Biochemist: Our target is a DUF2147 domain-containing protein from Alphaproteobacteria, or possibly one domain of it.

Target sequence: MMTIFRKTILGVAAIAMTGMGASTAAFADNADEVLGTWLRPNFGWHIEFAMCKDDPSKMCGEVISGEGTDKTTGGPVVGVKMLFNMHKSDDGSKWIGKMYDPKGGGTYYGKVKLLEDGRTKMSGCMMKVACKSEKWTRVVAD

Starting antibody Fv: VH: QVQLVQSGAEVKKPGASVKVSCKAFGYNITHSIIHWVRQAPGQGLEWVGWIVFLWGSTNYAQKFQGRVTMTRDTSISTAYMELSRLRSDDTAVYYCARTIQDIPGMDIWGQGTMVTVSS VL: DIQMTQSPSSVSASVGDRVTIACRASESIGSDLNWYQQRPGKAPQLLIYAASTLQSGVPSRFSGSGSGTDFTLTINSLQPEDFATYYCQQSYRPPLTFGGGTKLEIK

Co-folded model of the target and the binder:
Amino acid sequence: MMTIFRKTILGVAAIAMTGMGASTAAFADNADEVLGTWLRPNFGWHIEFAMCKDDPSKMCGEVISGEGTDKTTGGPVVGVKMLFNMHKSDDGSKWIGKMYDPKGGGTYYGKVKLLEDGRTKMSGCMMKVACKSEKWTRVVAD
Amino acid sequence: QVQLVQSGAEVKKPGASVKVSCKAFGYNITHSIIHWVRQAPGQGLEWVGWIVFLWGSTNYAQKFQGRVTMTRDTSISTAYMELSRLRSDDTAVYYCARTIQDIPGMDIWGQGTMVTVSS
Amino acid sequence: DIQMTQSPSSVSASVGDRVTIACRASESIGSDLNWYQQRPGKAPQLLIYAASTLQSGVPSRFSGSGSGTDFTLTINSLQPEDFATYYCQQSYRPPLTFGGGTKLEIK
Repeated sequence: MMTIFRKTILGVAAIAMTGMGASTAAFADNADEVLGTWLRPNFGWHIEFAMCKDDPSKMCGEVISGEGTDKTTGGPVVGVKMLFNMHKSDDGSKWIGKMYDPKGGGTYYGKVKLLEDGRTKMSGCMMKVACKSEKWTRVVAD
Repeated sequence: QVQLVQSGAEVKKPGASVKVSCKAFGYNITHSIIHWVRQAPGQGLEWVGWIVFLWGSTNYAQKFQGRVTMTRDTSISTAYMELSRLRSDDTAVYYCARTIQDIPGMDIWGQGTMVTVSS
Repeated sequence: DIQMTQSPSSVSASVGDRVTIACRASESIGSDLNWYQQRPGKAPQLLIYAASTLQSGVPSRFSGSGSGTDFTLTINSLQPEDFATYYCQQSYRPPLTFGGGTKLEIK
């Protein structure tokens, strides 16, 4: 499913490299592998993870498709920001920052980590230790 | 005017159960953790456990495992603590207290509920 | 379980004094330590969270410091209303645990 996006160097995969280099202007870091579009399976939402427009060193996440309403505003869930100015952990393995869940309307201490099976683990915590997690699957861009 | 209001004092015999309520006013309880903390007469504070109001998930101190149940009713913004098989050393004031996002402490406390266990 | 040890268990001081209360965790808790004030007959009130952040409405004469295992609450220029019992509490991991308390008495 995802090998196609991981290679711009044939015979070679690396995230974006080399003569084509599209994502080579980006960071060569394991945490950057979470960029792209993800399915939240329980609700059918697609959420896009990208660098923040107002701070390209941070990661943001926004609902780009799906049905339902934002608990806080009562409006459509599409366009709701879920990840805010996430920064990389010191070991580069995950993103940490503010996370909003429009289903329940809550804001959490958020962690986003790429799993070995290619899913992301999305964790929202209260008091850093009262956590709930979901696993989201990558959506292949058309 | 954010407040937590608890049910009234209770007198129980050993072996009975007690259920204390904690109702929230002036804020949306949904995104809070509700702790239960007790204080025996003349003694310090002892954490009993918590319930995450939105999820209903709980965490109990080991000494209360098997005797305490924490629940909530989302329709009336109320959390509950039930303690069973009461004994005299359960005599204490029982407080509920909240934690909200960005303040990782118990920033609002209920007035306390005195539970007296005597034969 | 993380044990929290407060010292002293009681202290007598005069209005205007500087008072320092110590709290020690049995293992490192980073900065995940809170301080509470409990006046006689009242519920506890949050003074300081995250080791050093004053809760809204708490006078600036209160301050907290420390990280890891050793923490301090300081009251600069003690006032009559500061006569209370003070508790530290770790929020690093459950079970959440309190120190034994420090009773502050006015001479």

What is the site like?

Structural biologist: It is mostly strands, spanning G104 to Y109 and G124 to K132, plus K98. Target residues have no prefix, while the antibody's take H: or L: and are numbered sequentially along each chain. All structures and outcomes here come from computation, not experiment.

Biochemist: What does H:I33V do?

Structural biologist: The modelled interface improves, making this the running best. This CDR-H1 residue still rests against M126 and M127, and H:W50 now reaches M127 too. Removing a methyl group may let these nonpolar side chains settle together.

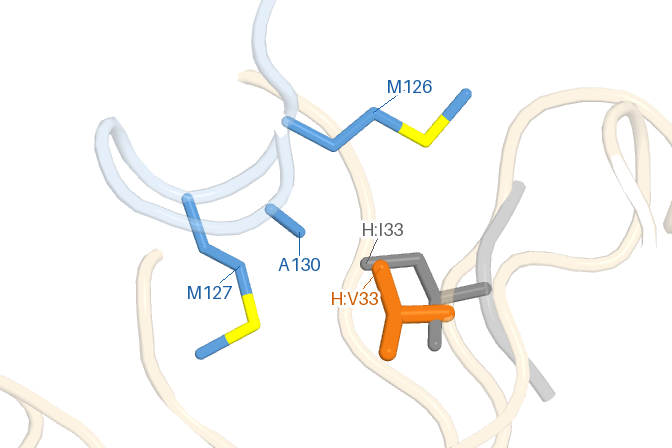
H:I33V beside M126, M127 and A130, with the old side chain gray, the new one orange and target residues blue. Here and below, any dashes link polar atoms that lie close in one sampled model; only those that persist from model to model count as bonds in the text.

Biochemist: And H:V52I, H:W55F, H:T99S and L:Y92W together?

Structural biologist: That design is less likely to bind, by the model. In CDR-H2, H:I52 adds A130 and C131, but the smaller ring of H:F55 gives up C131, and H:W50 loses M127. The other two mutations leave their contacts unchanged, and none can be blamed individually.

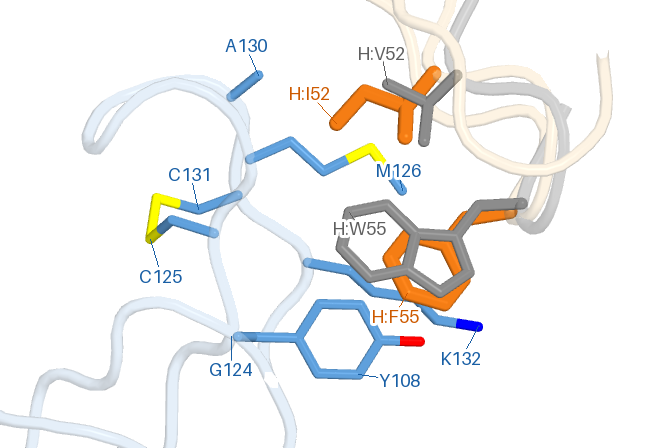
H:W55F and H:V52I near Y108, M126, A130, C131 and K132.

Biochemist: What about H:W55Y alone?

Structural biologist: The modelled interface deteriorates sharply. Tryptophan lies against Y108, C131 and K132, whereas with tyrosine the antibody cannot be placed reliably. Presumably this patch needs the broad double ring.

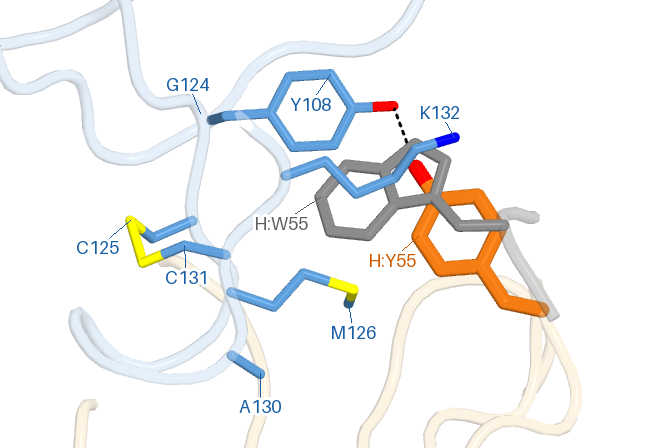
H:W55Y with Y108, C131 and K132.

Biochemist: How does H:Q101V fare, in CDR-H3?

Structural biologist: Predicted binding is about the same, so it is not kept. Glutamine only grazes the target, while valine sits against T107, Y108, Y109 and M126, with a backbone hydrogen bond to Y109. The contacts don't explain the lack of gain.

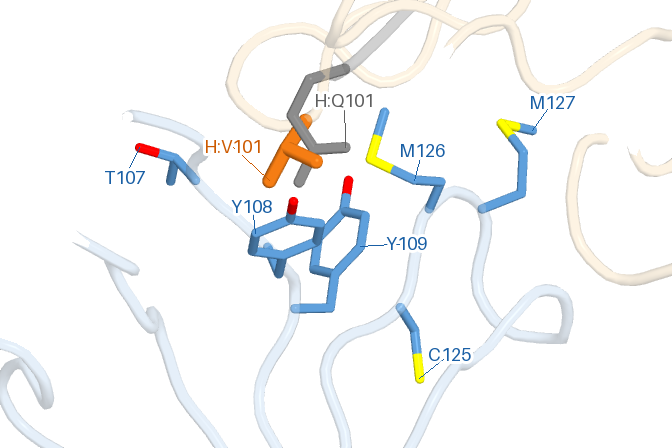
H:Q101V beside T107, Y108, Y109 and M126.

Biochemist: And H:V52L?

Structural biologist: By the model, binding becomes less likely. Leucine trades M126 for A130, and H:W55 loses C131, although H:H31 and H:Q101 gain contacts with Y108. The longer side chain may disturb the nearby tryptophan.

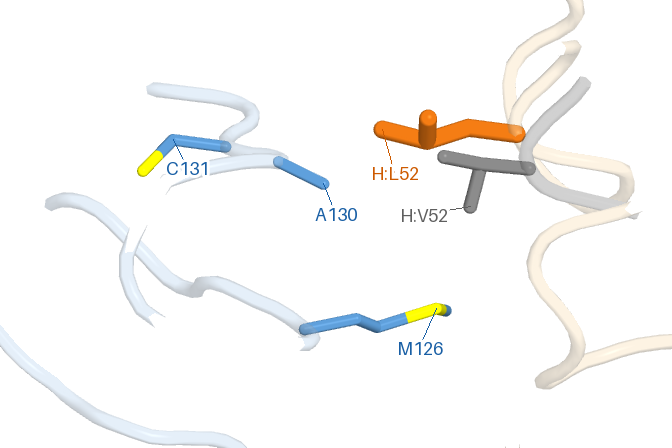
H:V52L near M126, A130 and C131.

Biochemist: What happens with H:Q101F?

Structural biologist: The design is more likely to bind, by the model, and becomes the running best. In place of glutamine's glancing contacts, phenylalanine presses against K98, T107, Y108 and Y109. An aromatic ring plausibly suits the tyrosines and the lysine's hydrocarbon stem. H:H31 also gains a hydrogen bond to the G104 backbone and contact with G105 and G106, while H:V52 eases off M126.

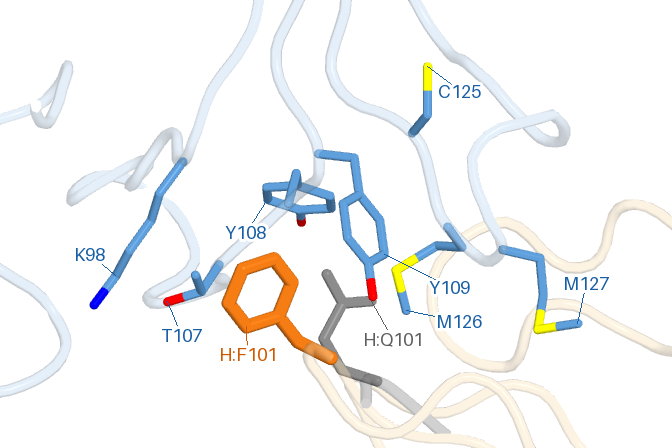
H:Q101F with K98, T107, Y108 and Y109.

Biochemist: The next step combines H:H35G, H:L54I, H:F101L and H:I103L. What follows?

Structural biologist: The modelled interface deteriorates. H:L101 loses K98, H:W55 loses A130, and the faint contacts of H:H35 and H:I103 vanish. H:I54 reaches G104, and H:D102 gains a salt bridge to K98 and a hydrogen bond to Y109, but these apparently fail to compensate.

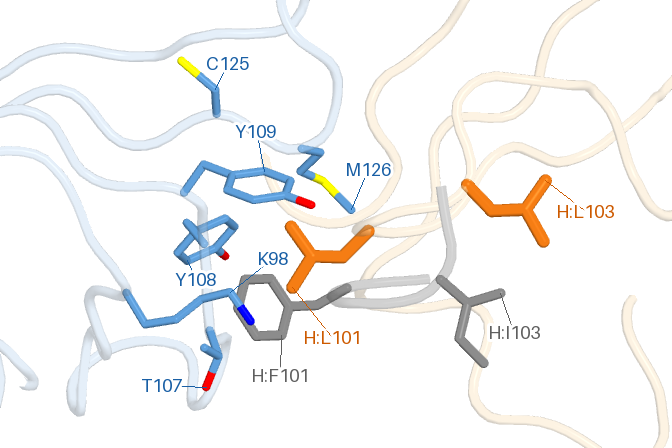
H:F101L and H:I103L near K98, T107, Y108 and Y109.

Biochemist: What about L:L96F, in CDR-L3?

Structural biologist: The modelled interface holds level, so leucine stays. Phenylalanine settles against M127, which leucine only brushes, but that alone brings no clear benefit.

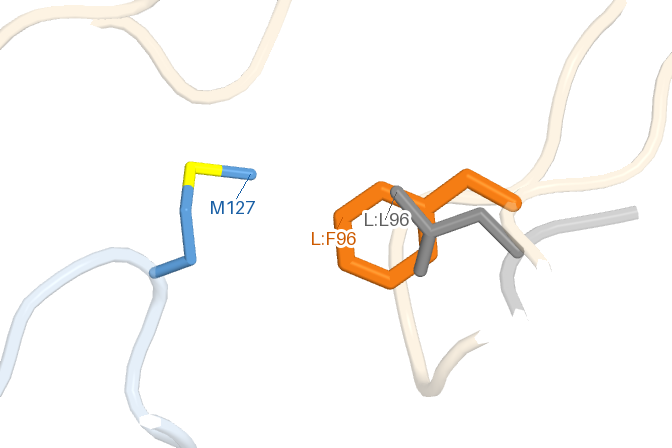
L:L96F beside M127.

Biochemist: And H:V52M?

Structural biologist: It is far less likely to bind, by the model. Valine skims M126 and A130. Methionine leans on A130, while H:W55 loses A130 and C131 and H:F101 loses K98. As with leucine, extra bulk seems to crowd the tryptophan.

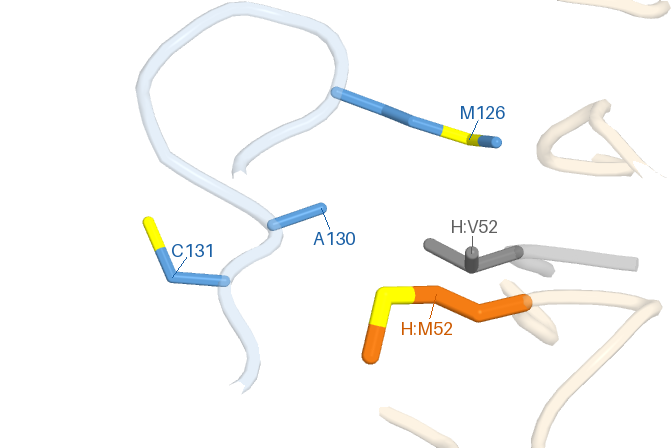
H:V52M with M126, A130 and C131.

Biochemist: How do H:S57T, H:F101V, L:Q55H and L:L96F do together?

Structural biologist: The modelled interface deteriorates. H:V101 gains M126 but gives up K98 and Y109, L:F96 again meets M127, and the other two make no lasting contact. Losing the H:F101 ring is the likeliest cause, though this step doesn't isolate it.

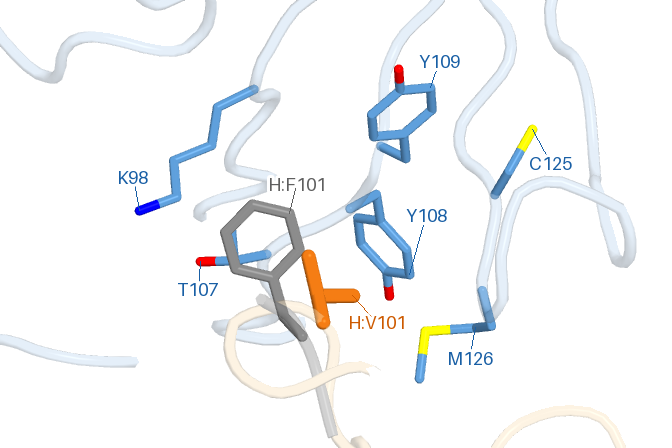
H:F101V near K98, T107, Y108, Y109 and M126.

Biochemist: What does L:Y92A do?

Structural biologist: Predicted binding hardly changes, and the running best stands. This CDR-L3 tyrosine has no consistent target contact, and alanine merely grazes V129, so the ring appears dispensable.

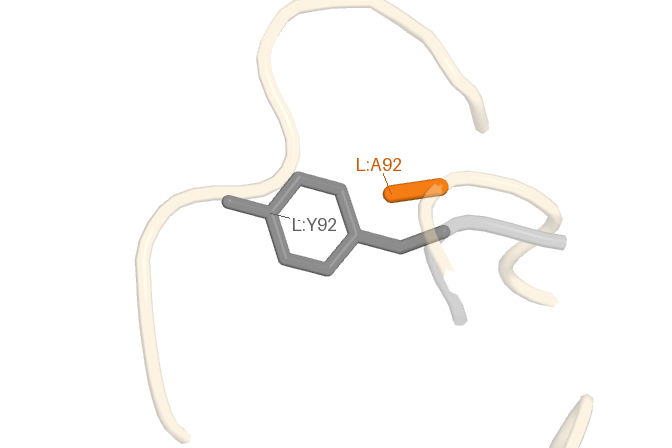
L:Y92A, with no target residue close enough to draw.

Biochemist: And H:V33S, H:L54W, H:W55T and H:T99W?

Structural biologist: Binding is much less likely, by the model, and no dependable pose emerges. Beforehand, H:V33 and H:T99 flank M127, H:L54 brushes Y108, and H:W55 covers Y108, M126 and A130 to K132. Small polar replacements may strip that cover, and the new tryptophans may clash, but the effects can't be separated.

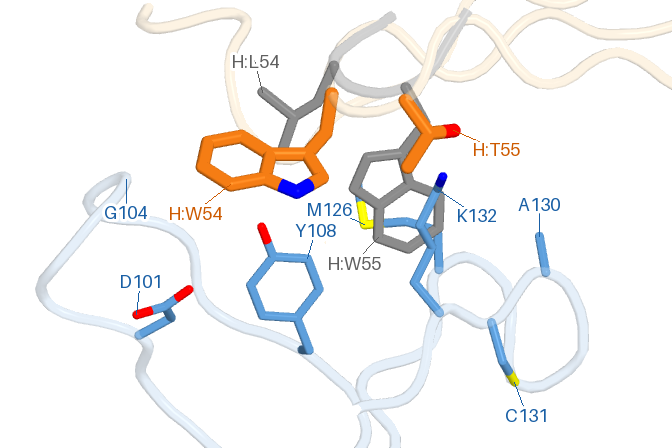
H:W55T and H:L54W laid onto the earlier design's pose, near G104, Y108, C131 and K132.

Biochemist: What about H:W55E by itself?

Structural biologist: The modelled interface deteriorates severely. Of the tryptophan's partners, glutamate keeps only K132. A negative charge near that lysine seems no substitute for a large ring over the mostly nonpolar Y108, M126, A130 and C131.

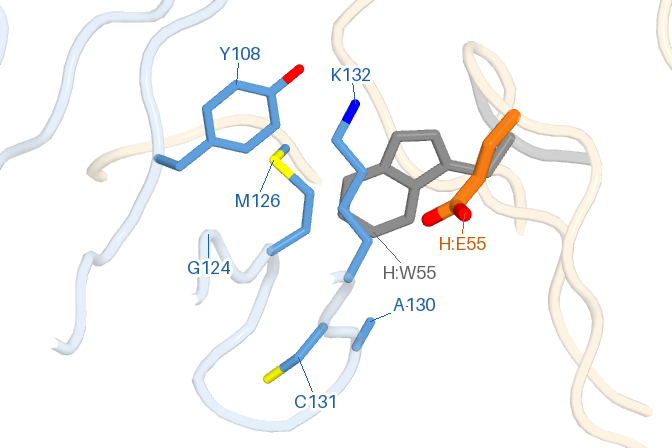
H:W55E with Y108, M126, A130, C131 and K132.

Biochemist: Now H:L54I, H:F101P, H:D102A and L:I29V?

Structural biologist: This variant is less likely to bind, by the model. H:P101 touches only M126, and H:A102 lacks the backbone hydrogen bond that H:D102 makes to Y109. H:H31 loses G104 and G105, and H:W55 loses A130. Contacts at the other two mutations are unchanged, which points tentatively to CDR-H3.

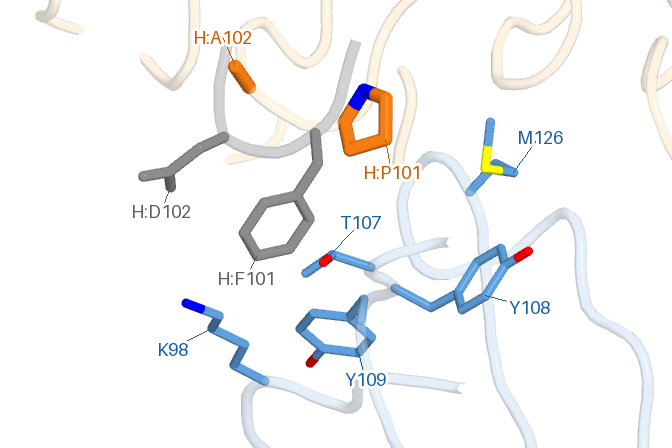
H:F101P and H:D102A near K98, Y108, Y109 and M126.

Biochemist: And H:F101A, H:D102A, L:I29V and L:Q55H?

Structural biologist: Here the modelled interface deteriorates greatly. H:A101 retains only Y108, the hydrogen bond to Y109 goes, and H:H31 and H:W55 suffer the same losses as in the previous step, though L:D32 packs closer to K128. Neither light-chain mutation contacts the target steadily, so the trimmed CDR-H3 is again the suspect.

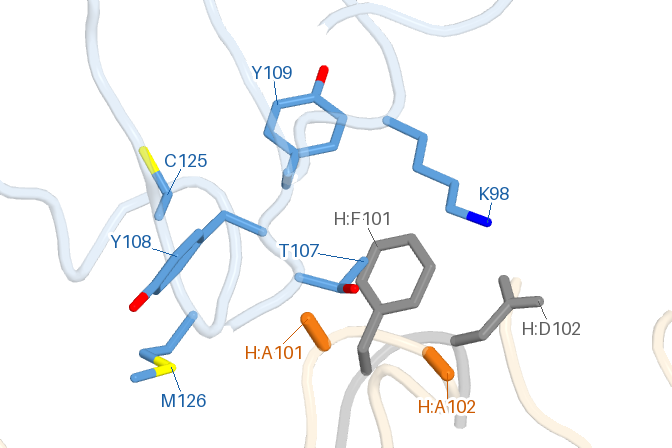
H:F101A and H:D102A beside K98, T107, Y108 and Y109.

Biochemist: What comes of H:S32V, H:V33W, H:W50F and L:P94M?

Structural biologist: By the model, the design is far less likely to bind, and its placement is too uncertain to read contacts from. The original residues line M126, M127 and V129. Tryptophan may overfill the space H:V33 occupies, but any of the mutations could contribute.

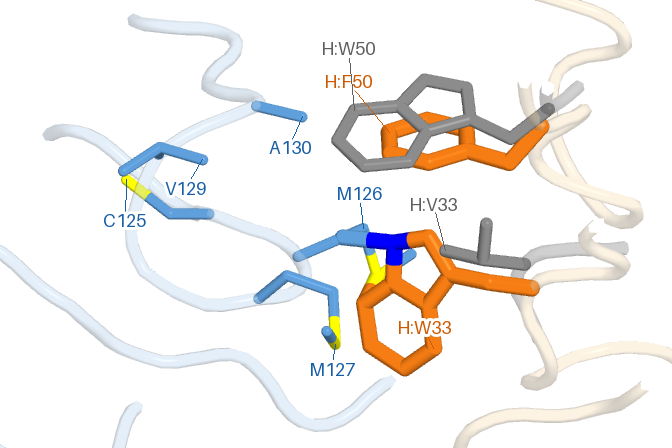
H:V33W and H:W50F near M126, M127, V129 and A130.

Biochemist: How about H:L54I, L:I29V, L:S91T and L:L96F?

Structural biologist: The modelled interface improves, and all four enter the running best. In CDR-L3, L:T91 and L:F96 both nestle against M127, which serine and leucine only brush. H:I54 still grazes Y108, and L:V29 makes no steady contact. Fuller enclosure of the methionine may explain the gain, but L:L96F alone is neutral, so credit stays with the combination.

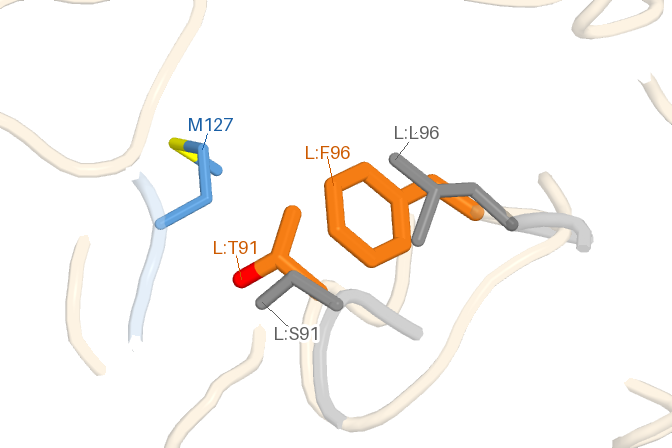
L:L96F and L:S91T beside M127.

Biochemist: Which design is best overall?

Structural biologist: That one, carrying H:I33V, H:L54I, H:Q101F, L:I29V, L:S91T and L:L96F. By the model it is far more likely to bind than the starting antibody, though confidence in its interface is only moderate.

Final sequence: VH: QVQLVQSGAEVKKPGASVKVSCKAFGYNITHSVIHWVRQAPGQGLEWVGWIVFIWGSTNYAQKFQGRVTMTRDTSISTAYMELSRLRSDDTAVYYCARTIFDIPGMDIWGQGTMVTVSS VL: DIQMTQSPSSVSASVGDRVTIACRASESVGSDLNWYQQRPGKAPQLLIYAASTLQSGVPSRFSGSGSGTDFTLTINSLQPEDFATYYCQQTYRPPFTFGGGTKLEIK

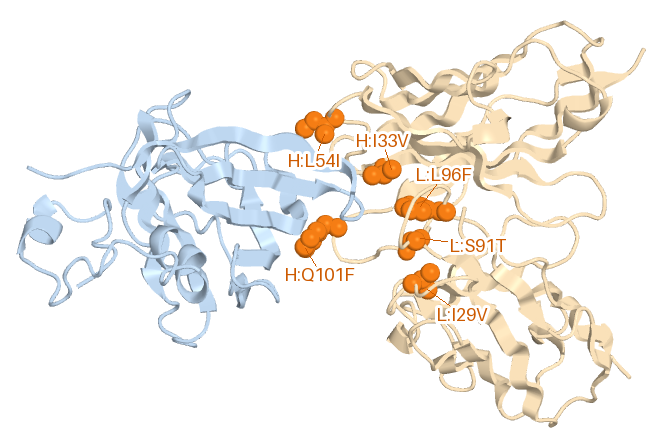
The final complex, with the target pale blue, the antibody pale orange and side chains that differ from the start as orange spheres.

Biochemist: So what does this target want from a binder?

Structural biologist: The predictions favor two aromatic anchors: H:W55 across Y108, M126 and A130 to K132, and H:F101 against K98, T107 and Y108. They also favor a snug, largely nonpolar pocket for M127, built from compact H:V33, H:T99 and L:T91 and aromatic H:W50 and L:F96, with L:P94 against V129. At the edges, H:H31 hydrogen-bonds to the G104 backbone and L:D32 forms a salt bridge with K128, although no mutation tests either.

They argue against replacing H:W55, even with another aromatic, and against enlarging H:V52. Less certainly, since the evidence comes from combined mutations, they disfavor shrinking H:F101 or making H:V33 polar or bulky.